Side-chain swaps in a nanobody against a Pelistega DUF1902 protein

Target, a DUF1902 domain-containing protein from Pelistega: MFKYRVGLPFWRSLARMGITLSVMIEVLHDNEANVFVVTSPNLHGLIVEASDIKALLHEIHSSIDELLYEELSHQVNVNIKIAGVAYV

Starting binder, a 119-residue nanobody: QVQLVESGGGLVQAGGSLRLSCAASGSISGVIRMGWYRQAPGKQRELVAAIYSNGRIKYADSVKGRFTISRDNAKNTVYLQMNSLKPGDTAVYYCNLLQNLDGRFTKYWGQGTQVTVSS

Folding the sequences together gives this model.
């Protein structure tokens, strides 16, 4: 299935046509805060934190949907790719 | 490198208020979270409040409704307004900053400021 990265030229038009969007994430484990933090290099404003993986996954999907809806005013199909994992 | 300077701690009566400040300076691009942690004697350090670069705010349950975190972007300063203070809020309060530079995450700590709440 064809996937198009958020932020590349024409990505909004392709999303309107039903093309699956690709969102890259970076996952950080902050041991002192006992939390996972997720950011995205291509979906600006995506910042999510949760103390367990199940909650983290829910928050990632919910936050991506909210940010993309704010940008596009319609629901879109999203594929999430992990760009990196880190500890602090 | 990032430097954090905390101020505003001190001794206060129960029910009183304090306002903590934390000014960030140096190489401050890529800041994604600033916040306050506290550590009381014999306890683990705990998150008190955090503000994220996207505007999201998180509070510890024990301080919700009493503490307010805010940010002055022009001064790169975060504030913690602490109202209705209780003896259990007595701790060293540390400013913390989380930075992301192209996938390289770094965390910085201030030296801490003592808050003492007397009964």
């Amino acid at each position: 299935m064809f996937k198009y990265r958020v932020g590349l030229p024409f990505w909004r038009s392709l999303a309107r046509m039903g093309i699956t969007l690709s969102v890259m994430i970076e996952v950080l484990h902050d041991n002192e805060a006992n939390v996972f933090v997720v950011t995205s290099p291509n979906l600006h404003g995506l910042i999510v934190e949760a103390s367990d993986i199940k909650a983290l996954l829910h928050e990632i999907h919910s936050s991506i949907d909210e940010l993309l809806y704010e940008e596009l005013s319609h629901q879109v199909n999203v594929n999430i790719k992990i760009a990196g994992v880190a500890y602090v | 490198q990032v430097q954090l300077v905390e101020s505003g701690g001190g001794l206060v009566q129960a029910g009183g208020s304090l306002r903590l400040s934390c000014a960030a300076s140096g190489s401050i691009s890529g800041v994604i979270r600033m916040g306050w942690y506290r550590q009381a004697p014999g306890k683990q350090r705990e998150l008190v409040a955090a503000i994220y670069s996207n505007g999201r705010i998180k509070y510890a349950d024990s301080v919700k409704g009493r503490f307010t975190i805010s940010r002055d972007n022009a001064k790169n300063t975060v504030y913690l307004q602490m109202n209705s203070l209780k003896p259990g809020d007595t701790a060293v309060y540390y400013c913390n900053l989380l930075q992301n530079l192209d996938g390289r995450f770094t965390k910085y700590w201030g030296q801490g400021t003592q808050v003492t709440v007397s009964s």

The site lies mostly on the target's strands, where acidic E26, D30 and E49 sit among nonpolar L28, V35 and A86. Helical E32 and A33 and loop residues I47 and V88 adjoin them. All structures and binding outcomes here are computed predictions, not measurements. Numbering is sequential along each chain, without an antibody scheme.

In the starting model, the binder's CDR1 residue R33 forms a salt bridge with target D30. In CDR2, Y52, N54 and K58 lie along target G45, I47 and E49, while R56 reaches target E59 and S63. In CDR3, L98, N100 and F105 cover the patch around target E26 and L28, and K107 pairs with target D30 and E32. Framework residues Y37, R45 and W109 meet target E32 and A33. Every swap is in the binder, and each variant is built on the current lead, initially this starting design.

1. With R33->P, Y52->K and R56->E, the current lead is predicted to remain by far the better binder. The variant finds no reliable placement. The swaps remove the arginines paired with target D30 and E59, along with the ring lying on target I47 and E49. E56 might also be repelled by target E59, but the individual effects cannot be separated.

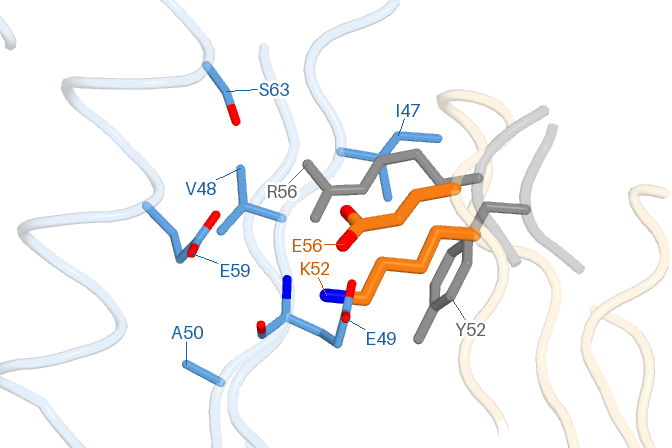
Y52->K and R56->E laid onto the earlier pose near target I47, E49, E59 and S63, with old side chains gray, new ones orange and target residues blue. Only one of the repeated predictions is pictured each time, with dashes for its possible hydrogen bonds; a bond that most other predictions lack is treated as absent in the text.

2. What R33->Y, R56->S and G103->I do to predicted binding is weaken it greatly. The salt-bridging arginines are again replaced, and a branched side chain arrives in CDR3 where glycine only grazed target E26. Losing glycine could restrict the loop, but without a dependable model of the complex the cause stays open.

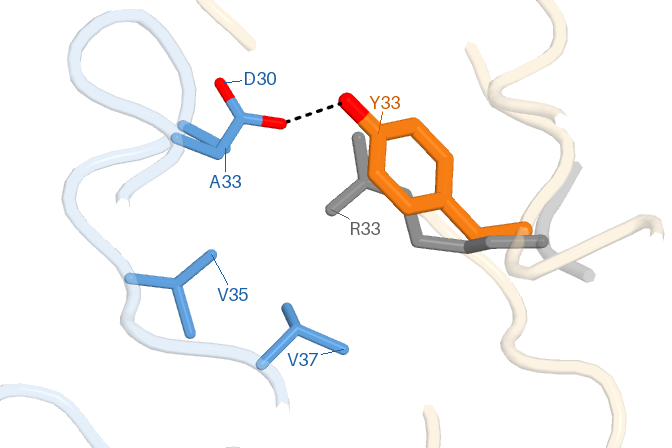
R33->Y beside target D30, A33, V35 and V37.

3. The L98->A swap compromises predicted affinity. Leucine rests against target L28, and the alanine variant has no trustworthy bound arrangement. A methyl group probably fills too little of the space between CDR3 and this nonpolar patch.

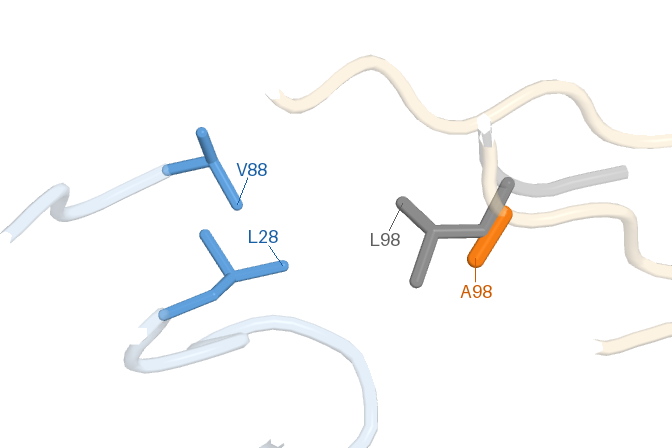
L98->A beside target L28 and V88.

4. Introducing Y52->N, N54->G and F105->Y lowers modelled binding. N52 hydrogen-bonds to the backbone of target I47 but lacks the ring's packing on E49, and G54 gives up asparagine's hold on target G45 and I47. Y105 adds hydrogen bonds to target E26 and T39, while binder N100 loses its bond to E26. Binder R33 trades target D30 for E49. The thinner CDR2 contact may outweigh any gain in CDR3.

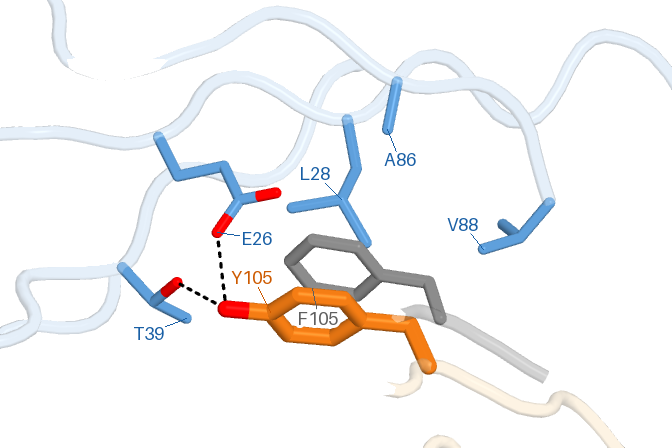
F105->Y among target E26, L28, T39, A86 and V88.

5. When R33->N, R56->N and F105->Y are introduced, the predicted complex is much tighter. N33 has no lasting target contact. N56 leaves target E59 and S63 to hydrogen-bond with E49, which binder N54 now bonds to as well. Y105 keeps its ring on target L28 and A86 while its hydroxyl reaches E26 and T39. In the framework, Y37 moves onto target E32 and L47 settles on target A33. Short polar groups may seat the binder better than the long arginines, though no single swap can take the credit. This variant becomes the current lead.

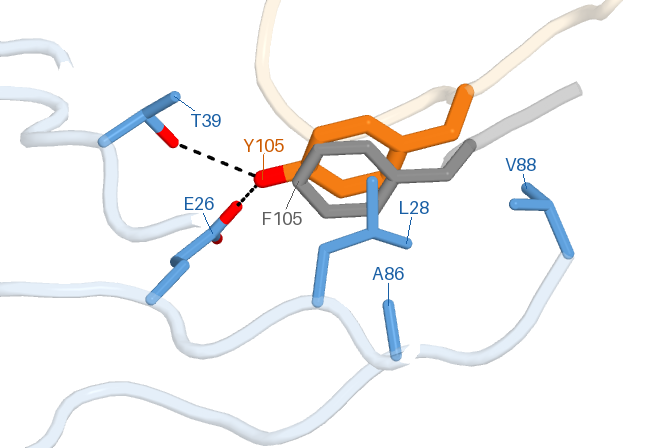
F105->Y with target E26, L28, T39, A86 and V88 around it.

6. The effect of Y52->M, N56->K and K107->Y on predicted binding is strongly negative. No credible pose emerges. The swaps remove the ring and an amide that meet target E49, plus the charge that pairs with target D30 and E32. Both ends of the interface change at once, so either could be responsible.

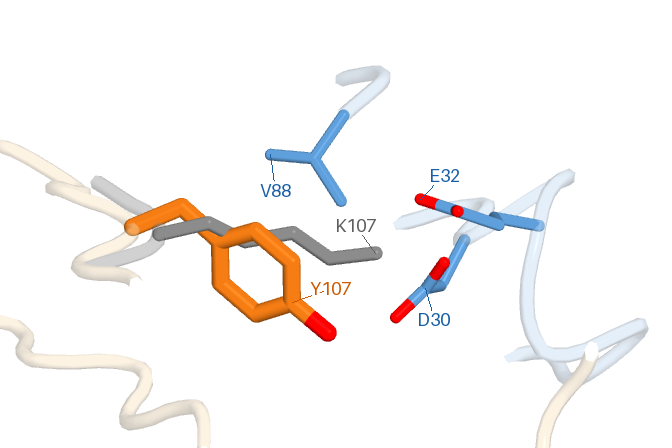
K107->Y laid onto the earlier pose near target D30, E32 and V88.

7. If N54->A goes ahead, the current lead is expected to stay the better binder. Asparagine hydrogen-bonds to the backbone of target I47 and to E49, whereas alanine only brushes I47. Binder N56 also loses its packing on target E49, and a new contact between binder K58 and target V35 does not make up the difference. The amide appears to fasten CDR2 to this edge of the site.

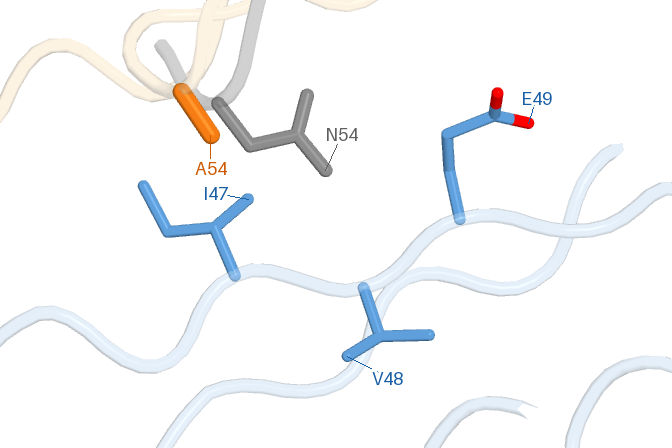
N54->A beside target I47, V48 and E49.

8. What Y52->H does to computed binding is weaken it severely. Tyrosine lies against target E49, and with histidine the binder has no well-defined position. A smaller, more polar ring may be a poor match for a spot bordered by target V35, V37 and I47.

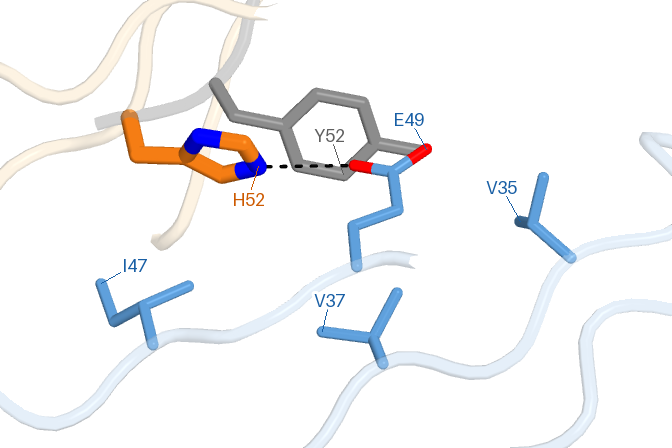
Y52->H near target V35, V37, I47 and E49.

9. The Y52->L swap sharply compromises predicted affinity. The ring on target E49 is gone, and again no reliable complex results. Hydrophobicity alone seems insufficient here. Taken with histidine, this suggests that the position needs a broad, flat and largely nonpolar face.

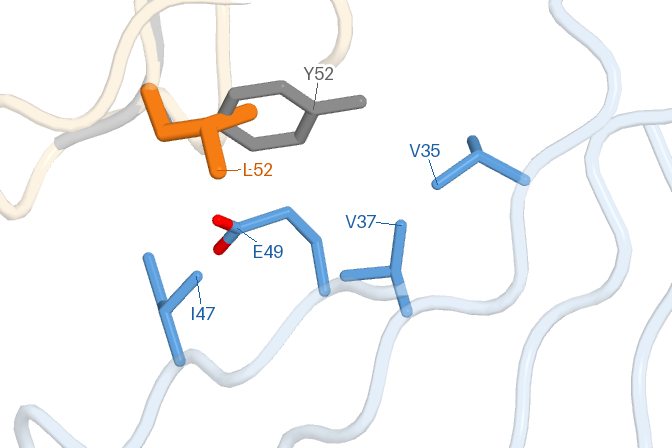
Y52->L laid onto the earlier pose near target V35, V37, I47 and E49.

10. Introducing K107->R lowers predicted binding substantially. Lysine forms salt bridges with target D30 and E32 and packs against V88. Arginine keeps the D30 pairing, but merely rests on E32 and loses V88. The charge is unchanged, so the likely issue is geometry: lysine's compact tip may fit between the acids in a way the wide guanidinium cannot.

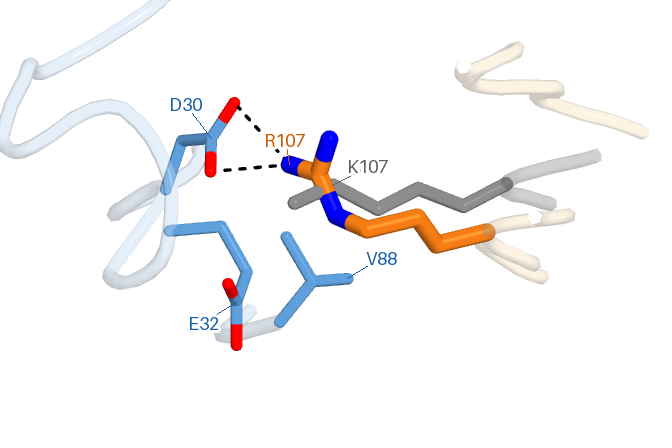
K107->R beside target D30, E32 and V88.

11. When Y52->L, N54->G and K107->N are introduced, the modelled complex is much weaker. The binder adopts a different pose, with N107 near target H44, G45, L67 and E70 instead of D30 and E32. L52 packs on target V37, I47 and E49, and the G54 backbone bonds to E49. These new contacts probably reflect a binder that has lost its anchors and settled into a poorer arrangement.

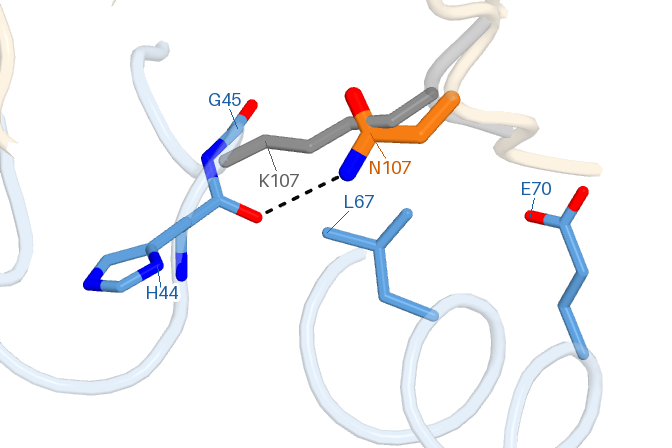
K107->N near target H44, G45, L67 and E70, with the old binder laid onto the new pose.

12. The effect of V31->L, Y52->L and N54->W on predicted binding is heavily negative. No convincing pose is found. Binder V31 only skims target I47, while tryptophan replaces the amide bonded to target I47 and E49 with a bulky ring. Y52->L is already damaging alone, so little can be concluded about the other swaps.

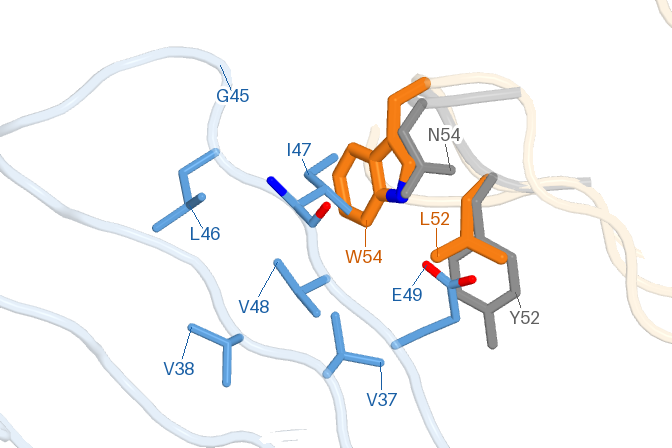
N54->W and Y52->L laid onto the earlier pose near target V37, G45, I47 and E49.

13. If K107->N goes ahead alone, the current lead is predicted to bind far better than the variant. Asparagine hydrogen-bonds to target D30 and touches E32, but cannot form salt bridges. The pose shifts, binder R45 loses its own salt bridge with target E32, and binder L47 leaves target A33. K107 seems to help hold the neighboring framework in place.

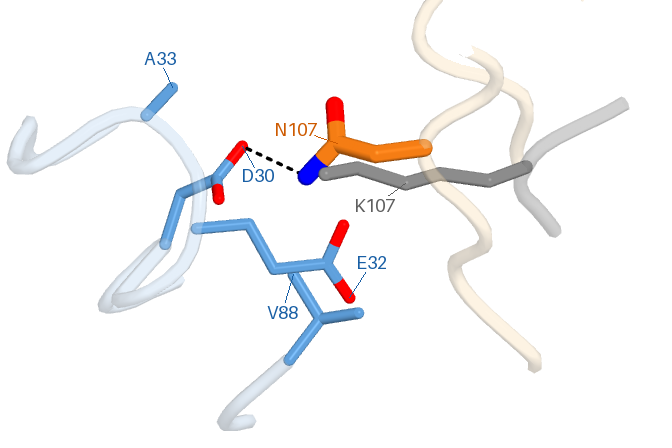
K107->N beside target D30, E32, A33 and V88.

14. What V31->Q, G103->Y and Y105->E do to expected binding is weaken it greatly. The variant has no dependable placement. Binder V31 and G103 make only glancing contacts, but Y105 covers target L28 and A86 and bonds to E26 and T39. Glutamate removes that ring and would put a negative charge near target E26, a plausible cause that this combination does not isolate.

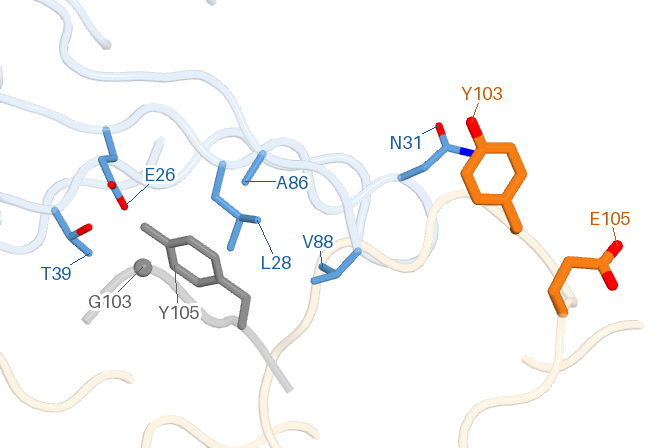
Y105->E and G103->Y laid onto the earlier pose near target E26, L28, T39 and A86.

15. The Y52->F swap boosts predicted affinity. Phenylalanine keeps the packing on target E49 and adds V35, while binder Y105 gains contact with target V88. The tyrosine hydroxyl had no evident hydrogen-bond partner on the target, so removing it may let the ring sit closer to the nonpolar surface. This preserves the broad face that histidine and leucine lack. The variant becomes the current lead.

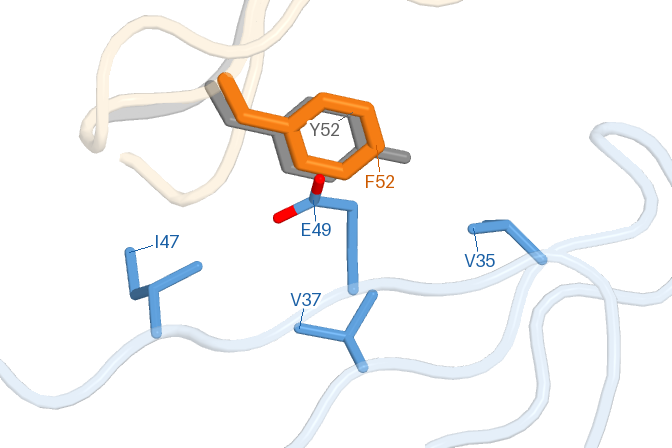
Y52->F near target V35, V37, I47 and E49.

16. Introducing N56->R lowers computed binding. Arginine replaces the hydrogen bond to target E49 with salt bridges to E49 and E59, while binder K107 loses its packing on target V88. The local contacts look favorable and do not readily explain the decline. Exposed salt bridges may repay too little of the cost of desolvating and ordering a long side chain.

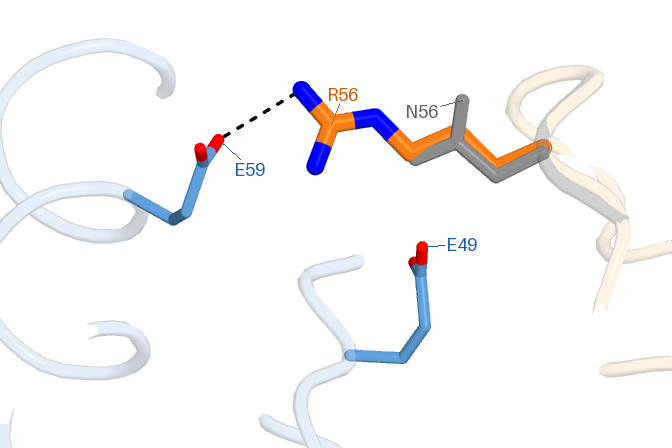
N56->R beside target E49 and E59.

17. When L98->V is introduced, the predicted complex is weaker. Leucine lightly touches target L28, D30 and V88. The shorter valine no longer reaches V88, and binder Y105 loses that contact too. As with alanine, the result suggests that leucine's length supports CDR3 packing even where its direct contacts are faint.

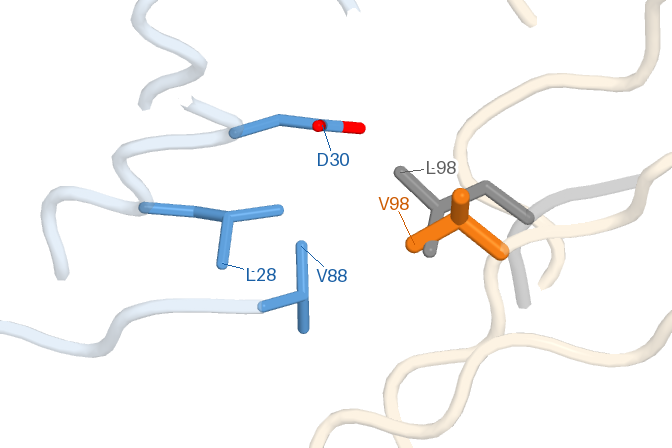
L98->V beside target L28, D30 and V88.

18. The effect of V31->I, F52->L and N56->R on modelled binding is strongly negative. Position 31 has no persistent target contact before or after. L52 packs on target I47 instead of V35 and E49, and R56 turns to target E59 and S63. The pose shifts, with binder N54 bonding to the backbone of target G45 rather than I47, much as in the starting design. The result agrees with the earlier losses from leucine at 52 and arginine at 56.

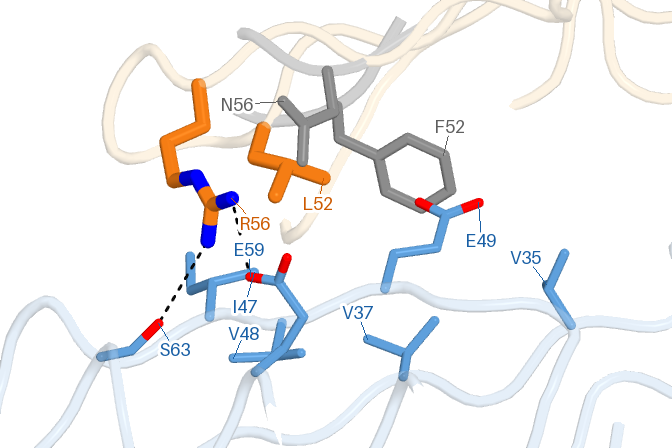
F52->L and N56->R near target V35, I47, E49, E59 and S63.

The best design overall is variant 15, which carries R33->N, Y52->F, R56->N and F105->Y. It is predicted to bind far better than the start, and its interface is modelled with confidence.

Final sequence: QVQLVESGGGLVQAGGSLRLSCAASGSISGVINMGWYRQAPGKQRELVAAIFSNGNIKYADSVKGRFTISRDNAKNTVYLQMNSLKPGDTAVYYCNLLQNLDGRYTKYWGQGTQVTVSS

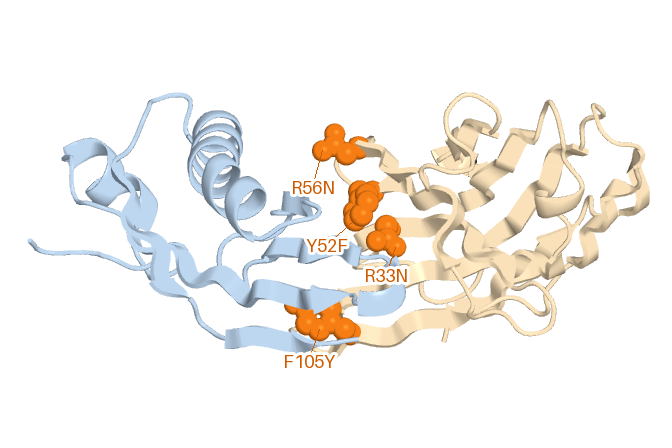
The whole final complex, with the target pale blue, the binder pale orange and side chains that differ from the start as orange spheres.

The predictions favor a binder that grips target E49 on one side and the D30 and E32 pair on the other. In CDR2, they favor phenylalanine at 52 against target V35 and E49, asparagine at 54 for the target I47 backbone and E49, and asparagine at 56 for E49. In CDR3, they favor lysine at 107 between target D30 and E32, with leucine at 98 as support. Binder Y105 covers target L28, A86 and V88 and bonds to E26 and T39, though its benefit, like that of N33, is never tested alone. Framework Y37, R45 and L47 complete the contact with target E32 and A33.

The swaps to avoid, by these predictions, are histidine or leucine at 52, alanine at 54, shorter side chains at 98, and arginine or asparagine at 107. Although the site is acidic, arginine at 56 is also disfavored, so a side chain's length and shape appear to matter as much as its charge.